Reading a minibinder interface on an archaeal cytoskeletal protein

The most distinctive residue of this site is a glutamate, an acidic side chain on a strand surrounded by valines and prolines. It belongs to the target, a polymer-forming cytoskeletal protein from Methanomicrobiaceae, which was paired here with a 75-residue minibinder. Every structure and every statement about binding below came from computation, with nothing measured experimentally.

Target sequence: MKVFRDGNTFIAPAGSYFEGNVKINGDFVVPPLTHFWGVLDVAGNLELGPRSSVKSRVLCRNAVIGPHTEINGPLRASGDVTICDSAKIKTIEAAGDVILRPGVETGDVKSEGTIYVYGKVKSGKLFGRQVKVLRDPIQNPNPVSEDPRVPLRKDRSSSL

Starting binder: NPGYDDLSEEERAELRRKAERLARNLPRPVREVYENSFPSFRKWLIGILAEVGGDIEEAKRRLVEEFDELQRAAQ

The predicted pose of the binder on its target:
Amino acid sequence: MKVFRDGNTFIAPAGSYFEGNVKINGDFVVPPLTHFWGVLDVAGNLELGPRSSVKSRVLCRNAVIGPHTEINGPLRASGDVTICDSAKIKTIEAAGDVILRPGVETGDVKSEGTIYVYGKVKSGKLFGRQVKVLRDPIQNPNPVSEDPRVPLRKDRSSSL
Amino acid sequence: NPGYDDLSEEERAELRRKAERLARNLPRPVREVYENSFPSFRKWLIGILAEVGGDIEEAKRRLVEEFDELQRAAQ
């Protein structure tokens, strides 16, 4: 199975599954419905597409973890982490901020920055410099604040 | 098939143009679901187009099939 390369960004083929450990020496974009049975070790930024899964731990710099994904091991990021709607993560450690979107289920979350919790989230203990609990922007048409790292969803038919 | 980095700048620019054309030609519901849930959607389209040799109609067909699978997984 071949991984496409666009400069410093590697892109997995659609519908892939990886039985062994995967190490990427750059940024990694994972399309929807991609499954990893081993460790996913990304030197740069990771984008895990919707409904993808990792059975073991994930290492990366910044992470955007797509909706309805499942990571059955620890997620350890040296930067910021965004966990999109209804993703399931065993535990989260981030050197930067952590954003938990509605429906996320996780164990303990440790951040050296701010943990943002949007809407209903199931979590273990939250350890951060600050924890901010916010309403789901999609369910509240007049959001109080906007973080450019958290896109607003305006169309329920686009939920994955 | 050669990787994206093995292509000339002209070939890469053509794939980027085709990816934008492909995105605009997708049914609006399909395009919006991907755009709202997958930030690197357009980079992914470039990869698909490279795999199919720039064939926009084949790429579109694959994307619609993948969308159908994604929708079933949402049920």

At the start, binder Ser40 hydrogen-bonded to that glutamate, Glu47, while binder Phe38 and Trp44 lay against the target's Pro31 and Pro32. The binder's short N-terminal strand sat near target Arg5 and Asp6, and its last helix reached target Leu33 and Arg51. Each design was built on the baseline, meaning the best design so far, and compared with it. All changes refer to the binder.

1. The first design combined D5I, F38M and P39R. Binder Asp5 had formed a salt bridge with target Arg5 but lay near the like-charged Asp6. In the binder's central loop, Phe38 had covered target Val29 to Pro32, Glu47, Gly49 and Pro50, and Pro39 had touched Glu47. Predicted binding was stronger, and this became the baseline. Ile5 packed on target Lys2 and Phe4 and made backbone hydrogen bonds with Val3 and Arg5. Met38 rested on target Pro32 and Pro50, while Arg39 bonded to Glu47 through its backbone and touched Val64, despite the nearby positive Arg156. Better strand pairing and a backbone NH, which proline lacks, probably helped, but no single change could be credited.

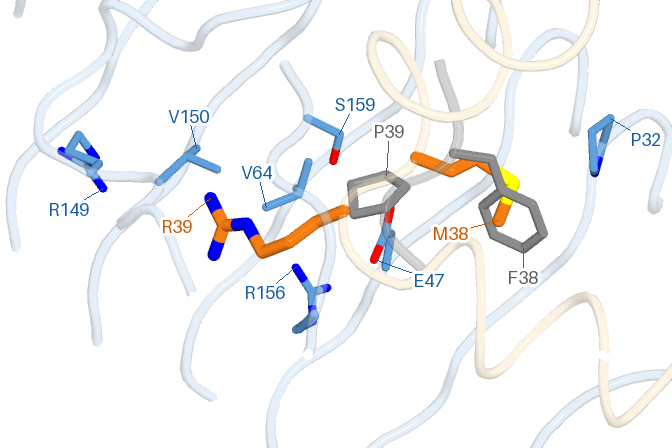
F38M and P39R near target Pro32, Glu47, Val64 and Arg156, with old side chains in gray, new ones in orange and target residues in blue. Only one of the repeated predictions is pictured each time, with dashes for its possible hydrogen bonds; the description keeps to bonds found in a majority of the models.

2. L70D put an acid in the last helix, where the leucine had packed on target Pro32 and Arg51. Predicted binding was essentially unchanged, so the baseline stayed. Asp70 formed a salt bridge with Arg51 but left Pro32, and binder Arg16 lost its salt bridge to target Asp6. The new charge pair may simply have offset those losses.

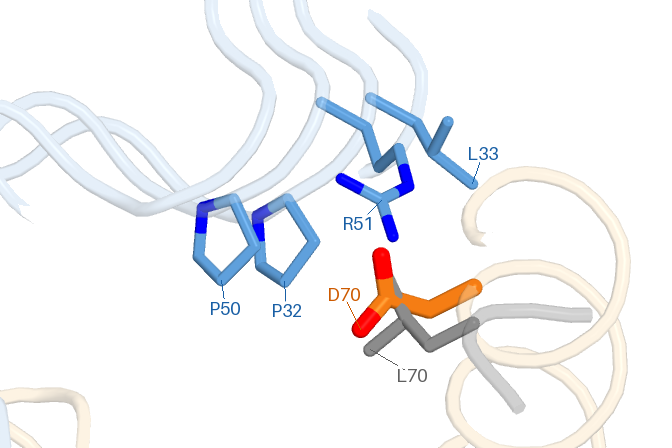
L70D beside target Pro32, Leu33, Pro50 and Arg51.

3. Next came I5F, N36A and S40I. Binder Ile5 had paired with the target's first strand, Asn36 in the second helix had no lasting contact, and Ser40 had touched target Val29 and bonded to Glu47 through both backbone and side chain. The result was a large predicted loss, and the design was dropped. No reliable bound arrangement emerged, so its contacts could not be read. Replacing the serine hydroxyl with hydrocarbon next to a carboxylate was a plausible cause, though it was not isolated.

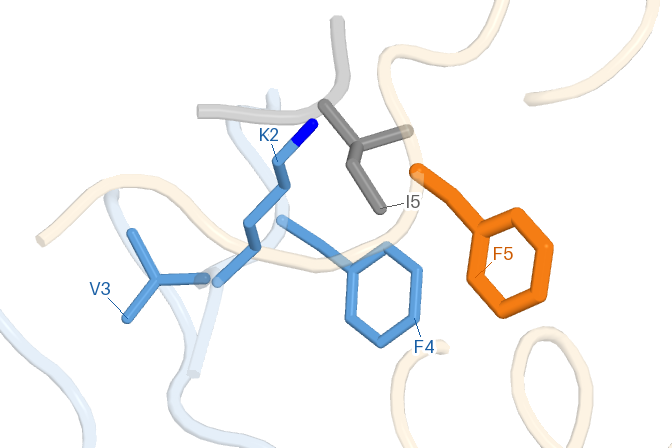
I5F near target Lys2, Val3 and Phe4, with the variant overlaid on the earlier design's pose.

4. R12A shortened an arginine in the first helix that had packed against target Asp6 and formed a salt bridge with it. Predicted binding was much stronger, making this the new baseline. Ala12 hardly reached Asp6. Binder Lys43 moved from target Asp6 and Thr9 onto Val29, and binder Tyr34 and Ser37 picked up target Leu160. The contacts did not fully explain so large a gain, but relieving a crowd of positive side chains around one aspartate may have let the binder settle better.

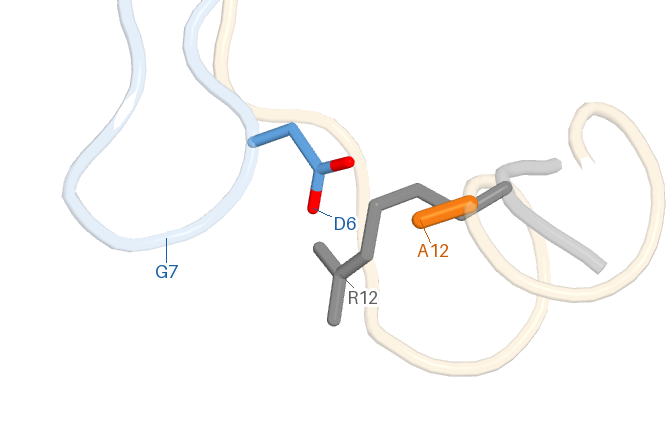
R12A next to target Asp6 and Gly7.

5. G47F and A74D enlarged two small residues. Binder Gly47, in the third helix, had only grazed target Phe4 and Ile11, and Ala74 near the C-terminus had grazed Arg51. The pair was predicted to be harmful and was not kept. Phe47 packed on target Phe4, Asp6 and Ile11, and Asp74 gained a salt bridge to Arg51 and a hydrogen bond to His68. However, the binder shifted: its Leu7 lost the backbone bond to target Arg5, and its Pro2 left Phe18 and Val22. The ring may have acted as a wedge, buying local contacts at the expense of strand pairing.

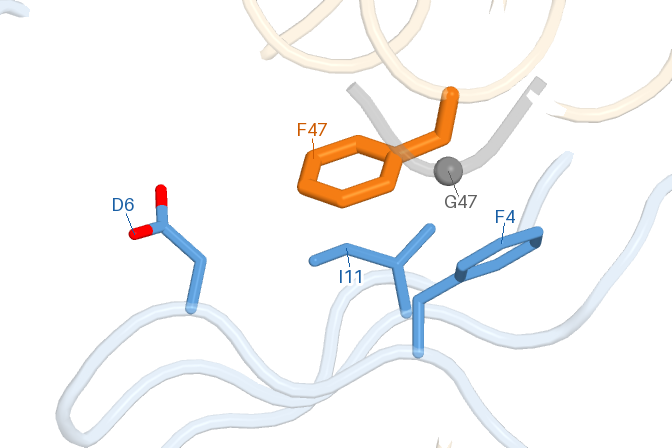
G47F among target Phe4, Asp6 and Ile11.

6. E66M and A73L both lay in the last helix, where Glu66 had touched target Leu33 and Ala73 had touched Arg51. This design brought a predicted gain and became the baseline. Met66 covered both Pro32 and Leu33, Leu73 stayed on Arg51, and binder Ala74 reached target Leu160 as Tyr34 left it. Methionine likely suited the nonpolar patch better than a carboxylate, and leucine could lie along the arginine's hydrocarbon stem, but their shares were not separated.

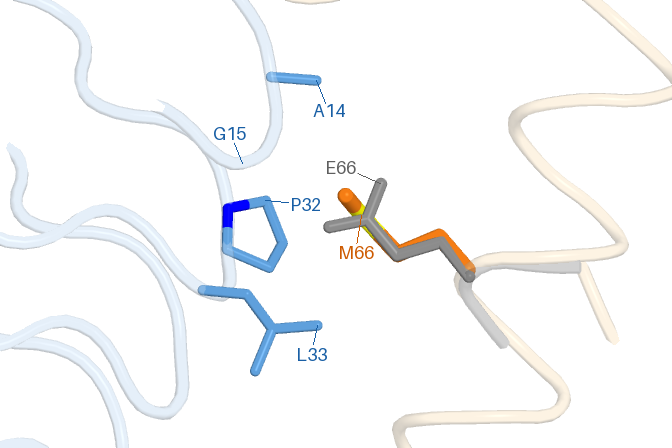
E66M near target Ala14, Gly15, Pro32 and Leu33.

7. The next design carried Y4F, I5Y and R39L. Binder Tyr4 had packed on target Val3 and Phe10 and bonded to the Lys23 backbone, Ile5 had touched Lys2 and Phe4, and Arg39 had contacted Glu47 and Val64. Together they were predicted to be harmless, with no gain to carry forward. The new phenylalanine lost the Lys23 bond but added target Ile24, Tyr5 kept the strand pairing, and Leu39 reproduced the arginine's contacts. This suggested that position 39 needed its backbone more than its charge. An aromatic residue also fitted at position 5, making I5F a less likely culprit in design 3.

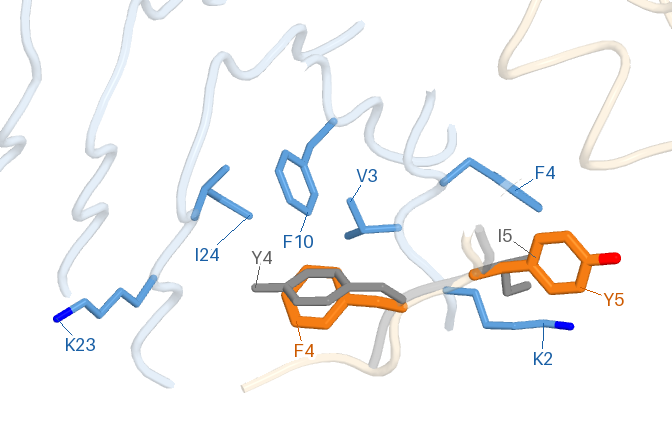
Y4F and I5Y beside target Lys2, Val3, Phe4, Phe10, Lys23 and Ile24.

8. N36Q and E69K altered the rim, where binder Asn36 had skimmed target Arg153 to Arg156 and Glu69 had skimmed Leu33. Predicted binding held level, and neither change was kept. Gln36 remained marginal. Lys69 packed on Leu33, but binder Met66 lost that contact and Ala74 left target Leu160, so the helix apparently just traded contacts.

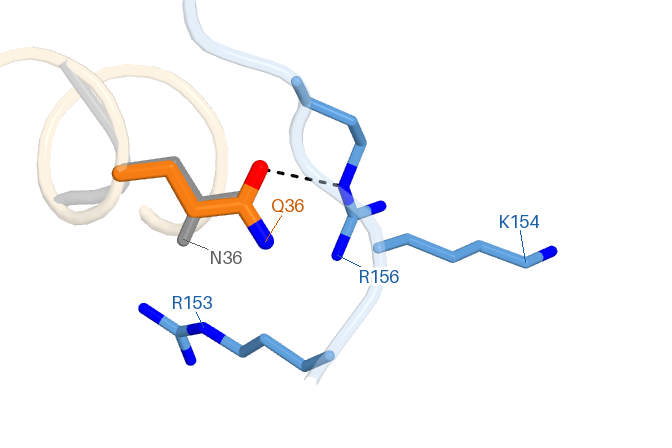
N36Q near target Arg153, Lys154 and Arg156.

9. S40N was paired with G47L. Binder Ser40 had contacted target Val29 and Glu47, and binder Gly47 had sat just short of Phe4 and Ile11. Predicted binding was much weaker, and the baseline stood. Asn40 kept the serine's interactions and Leu47 packed on Phe4 and Ile11. Elsewhere, binder Tyr4, Lys43 and Glu51 lost their respective contacts with the target's Lys23 backbone, Val29 and Pro13. Bulk at binder position 47 may have lifted the helix, although a cost from the asparagine could not be excluded.

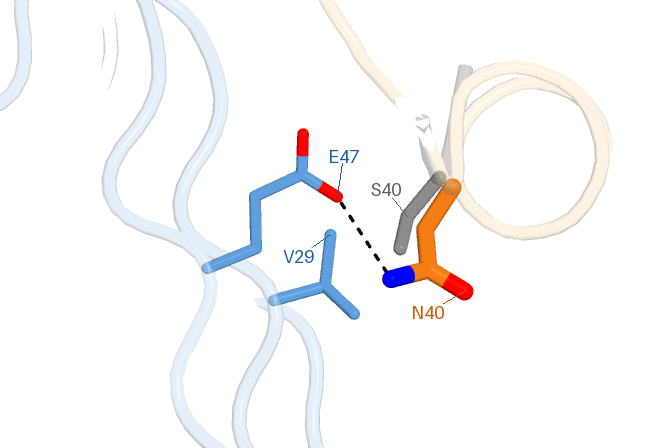
S40N beside target Val29 and Glu47.

10. I5V trimmed one carbon from the strand residue that had packed on target Lys2 and Phe4. The change was predicted to be harmless but no improvement, so isoleucine stayed. Val5 kept that packing and the backbone bonds to target Val3 and Arg5, which suggested that the extra carbon mattered little.

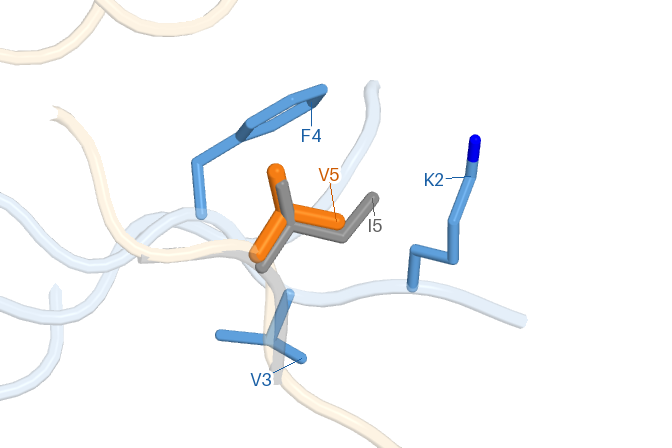
I5V against target Lys2, Val3 and Phe4.

11. G3D and L7I flanked the binder's strand, where Gly3 and Leu7 had made backbone bonds to target Val3 and Arg5, respectively. There was no clear predicted gain or loss, and the baseline was retained. Both bonds survived, Asp3 added one to target Met1, and Ile7 packed on Arg5, while binder Asn1 stopped packing on Lys23. Pairing through the backbone probably made these positions forgiving.

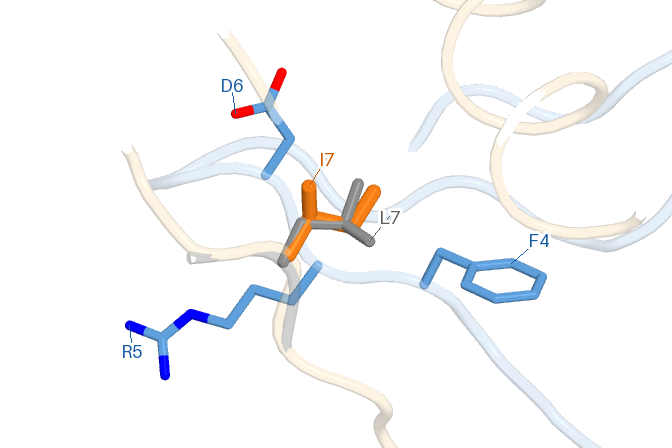
L7I near target Phe4, Arg5 and Asp6.

12. P2L, M38Q and K43Q were tried together. Binder Pro2 had rested on target Phe18 and Val22, Met38 on Pro32 and Pro50, and Lys43 on Val29. A large predicted loss followed, and all were discarded. Leu2 touched target Val3 and Phe18, but binder Asn1 came off Lys23. Gln38 bonded to the target's Val30 backbone and touched Glu47 and Pro50 while leaving Pro32, and Gln43 scarcely reached Val29. Poorer nonpolar packing in several places was a likely reason.

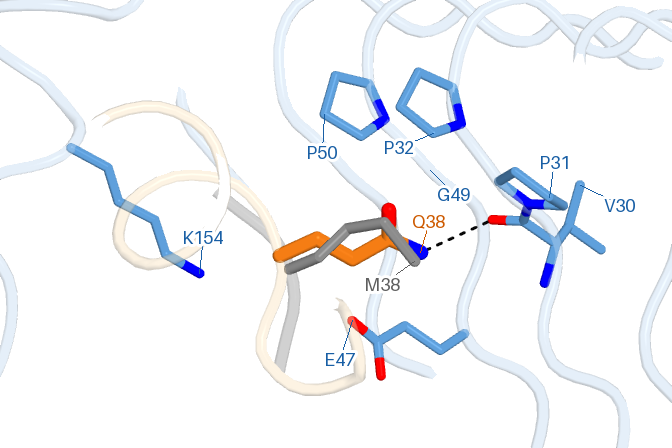
M38Q among target Val30, Pro31, Pro32, Glu47, Gly49 and Pro50.

13. S40P and L73I replaced the binder serine bonded to target Glu47 and the leucine lying on Arg51. They were predicted to be very harmful and were not adopted. Pro40 still touched Val29 and Glu47 but made no hydrogen bonds, and binder Arg39 lost its backbone bond to Glu47 too. Ile73 touched target Arg51, Pro67 and His68. Proline has neither an NH nor a hydroxyl, so stripping the glutamate of its partners was the likeliest cause, though isoleucine also favors helices less than leucine does.

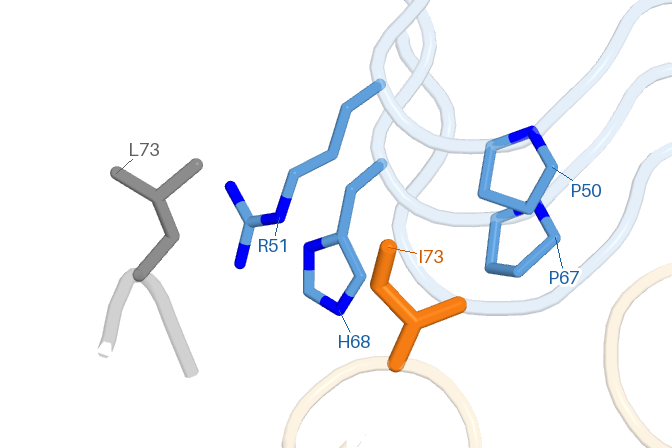
L73I near target Pro50, Arg51, Pro67 and His68, with the old binder overlaid on the new pose.

14. M66S and L73Y returned to the last helix, where Met66 had covered target Pro32 and Leu33 and Leu73 had packed on Arg51. Predicted binding was weaker, leaving the baseline in place. Ser66 barely reached its patch, while Tyr73 touched Leu33 and Arg51. Binder Ala74 also left target Leu160, and Tyr4 lost its bond to Lys23. The tyrosine probably could not make up for the missing methionine packing.

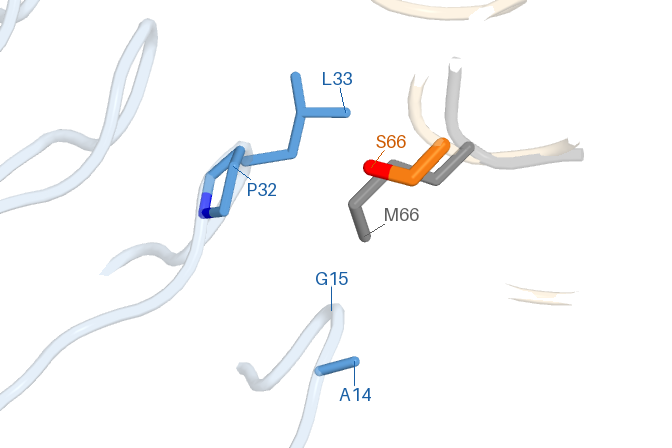
M66S near target Ala14, Gly15, Pro32 and Leu33.

15. This design combined K43R, G47K and L73I. Binder Lys43 had touched target Val29, Gly47 had grazed Phe4 and Ile11, and Leu73 had touched Arg51. Predicted binding was far weaker, so it was set aside. Arg43 left Val29 for a salt bridge with target Asp6 and contacts with Thr9 and Ile11. Lys47 packed on Phe4 and Ile11, and Ile73 stayed on Arg51. Binder Asn1 and Pro2 lost target Lys23 and Phe18, respectively. Filling the space above the glycine again coincided with a disturbed N-terminus, suggesting crowding, but the other changes could have contributed.

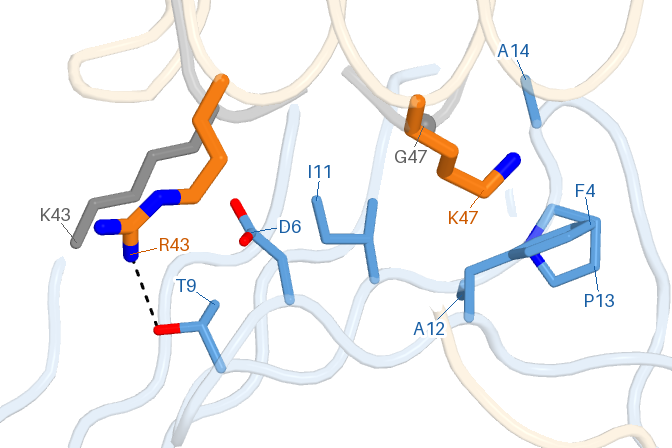
K43R and G47K near target Phe4, Asp6, Thr9 and Ile11.

16. Y4W, L7F and M38L were combined. Binder Tyr4 had contacted target Val3, Phe10 and Lys23, Leu7 had bonded to the Arg5 backbone, and Met38 had covered Pro32 and Pro50. The design showed a large predicted loss and was not kept. Trp4 packed on Val3, Arg5 and Phe10 without the Lys23 bond, and Phe7 touched target Phe4 but lost its backbone bond. Leu38 left both prolines for Glu47, and binder Lys43 swung from target Val29 to Asp6. Frayed strand pairing and uncovered prolines probably both mattered.

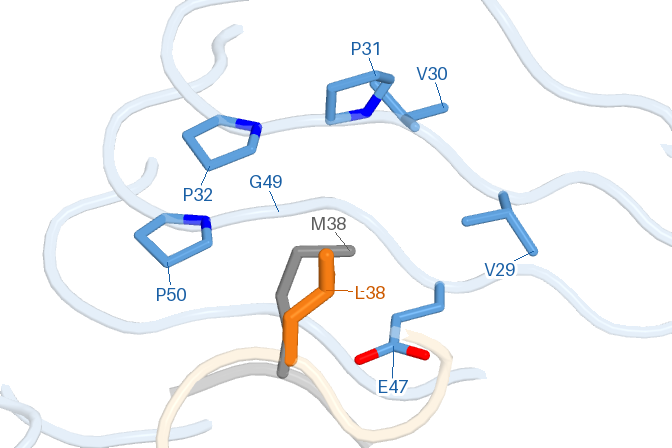
M38L among target Val29, Val30, Pro31, Pro32, Glu47 and Pro50.

The best overall was design 6, carrying D5I, R12A, F38M, P39R, E66M and A73L. Its predicted binding was much stronger than that of the starting binder, and its interface was modelled with confidence.

Final binder: NPGYIDLSEEEAAELRRKAERLARNLPRPVREVYENSMRSFRKWLIGILAEVGGDIEEAKRRLVEMFDELQRLAQ

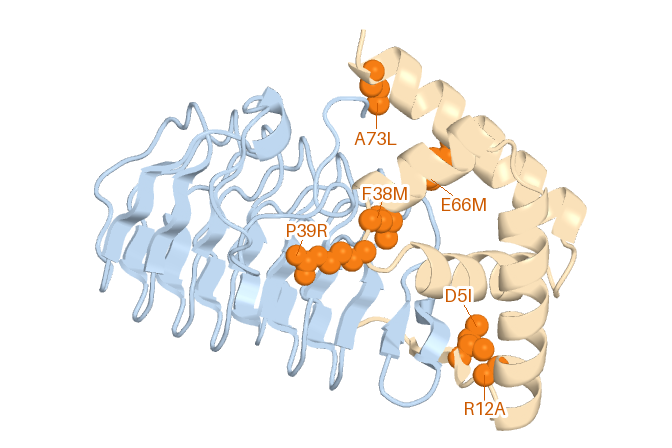
The whole final complex, with the target in pale blue, the binder in pale orange and side chains that differ from the start as orange spheres.

The predictions favored a binder whose residues 3 to 7 paired backbone to backbone with the target's first strand. Binder position 4 suited tyrosine or phenylalanine against target Val3 and Phe10, and position 5 suited isoleucine, valine or tyrosine against target Phe4. Target Glu47 was best served by free backbone NH groups at binder positions 39 and 40, with serine at 40. The nonpolar surface formed by target Pro31, Pro32, Leu33 and Pro50 was best covered by binder Met38, Trp44 and Met66, supported by Leu70, with Leu73 along target Arg51 and Lys43 on target Val29.

The predictions also favored keeping binder positions 12 and 47 small. Alanine at 12 was the only gain traced to a single change, and every design that enlarged Gly47 fared worse, though always alongside other changes. With the same caveat, the things to avoid were proline or isoleucine at 40, polar residues at 38 and 66, leucine at 38, isoleucine at 73, and large rings at 4 and 7 together. Extra salt bridges to target Asp6 or Arg51 were no reliable route to stronger predicted binding.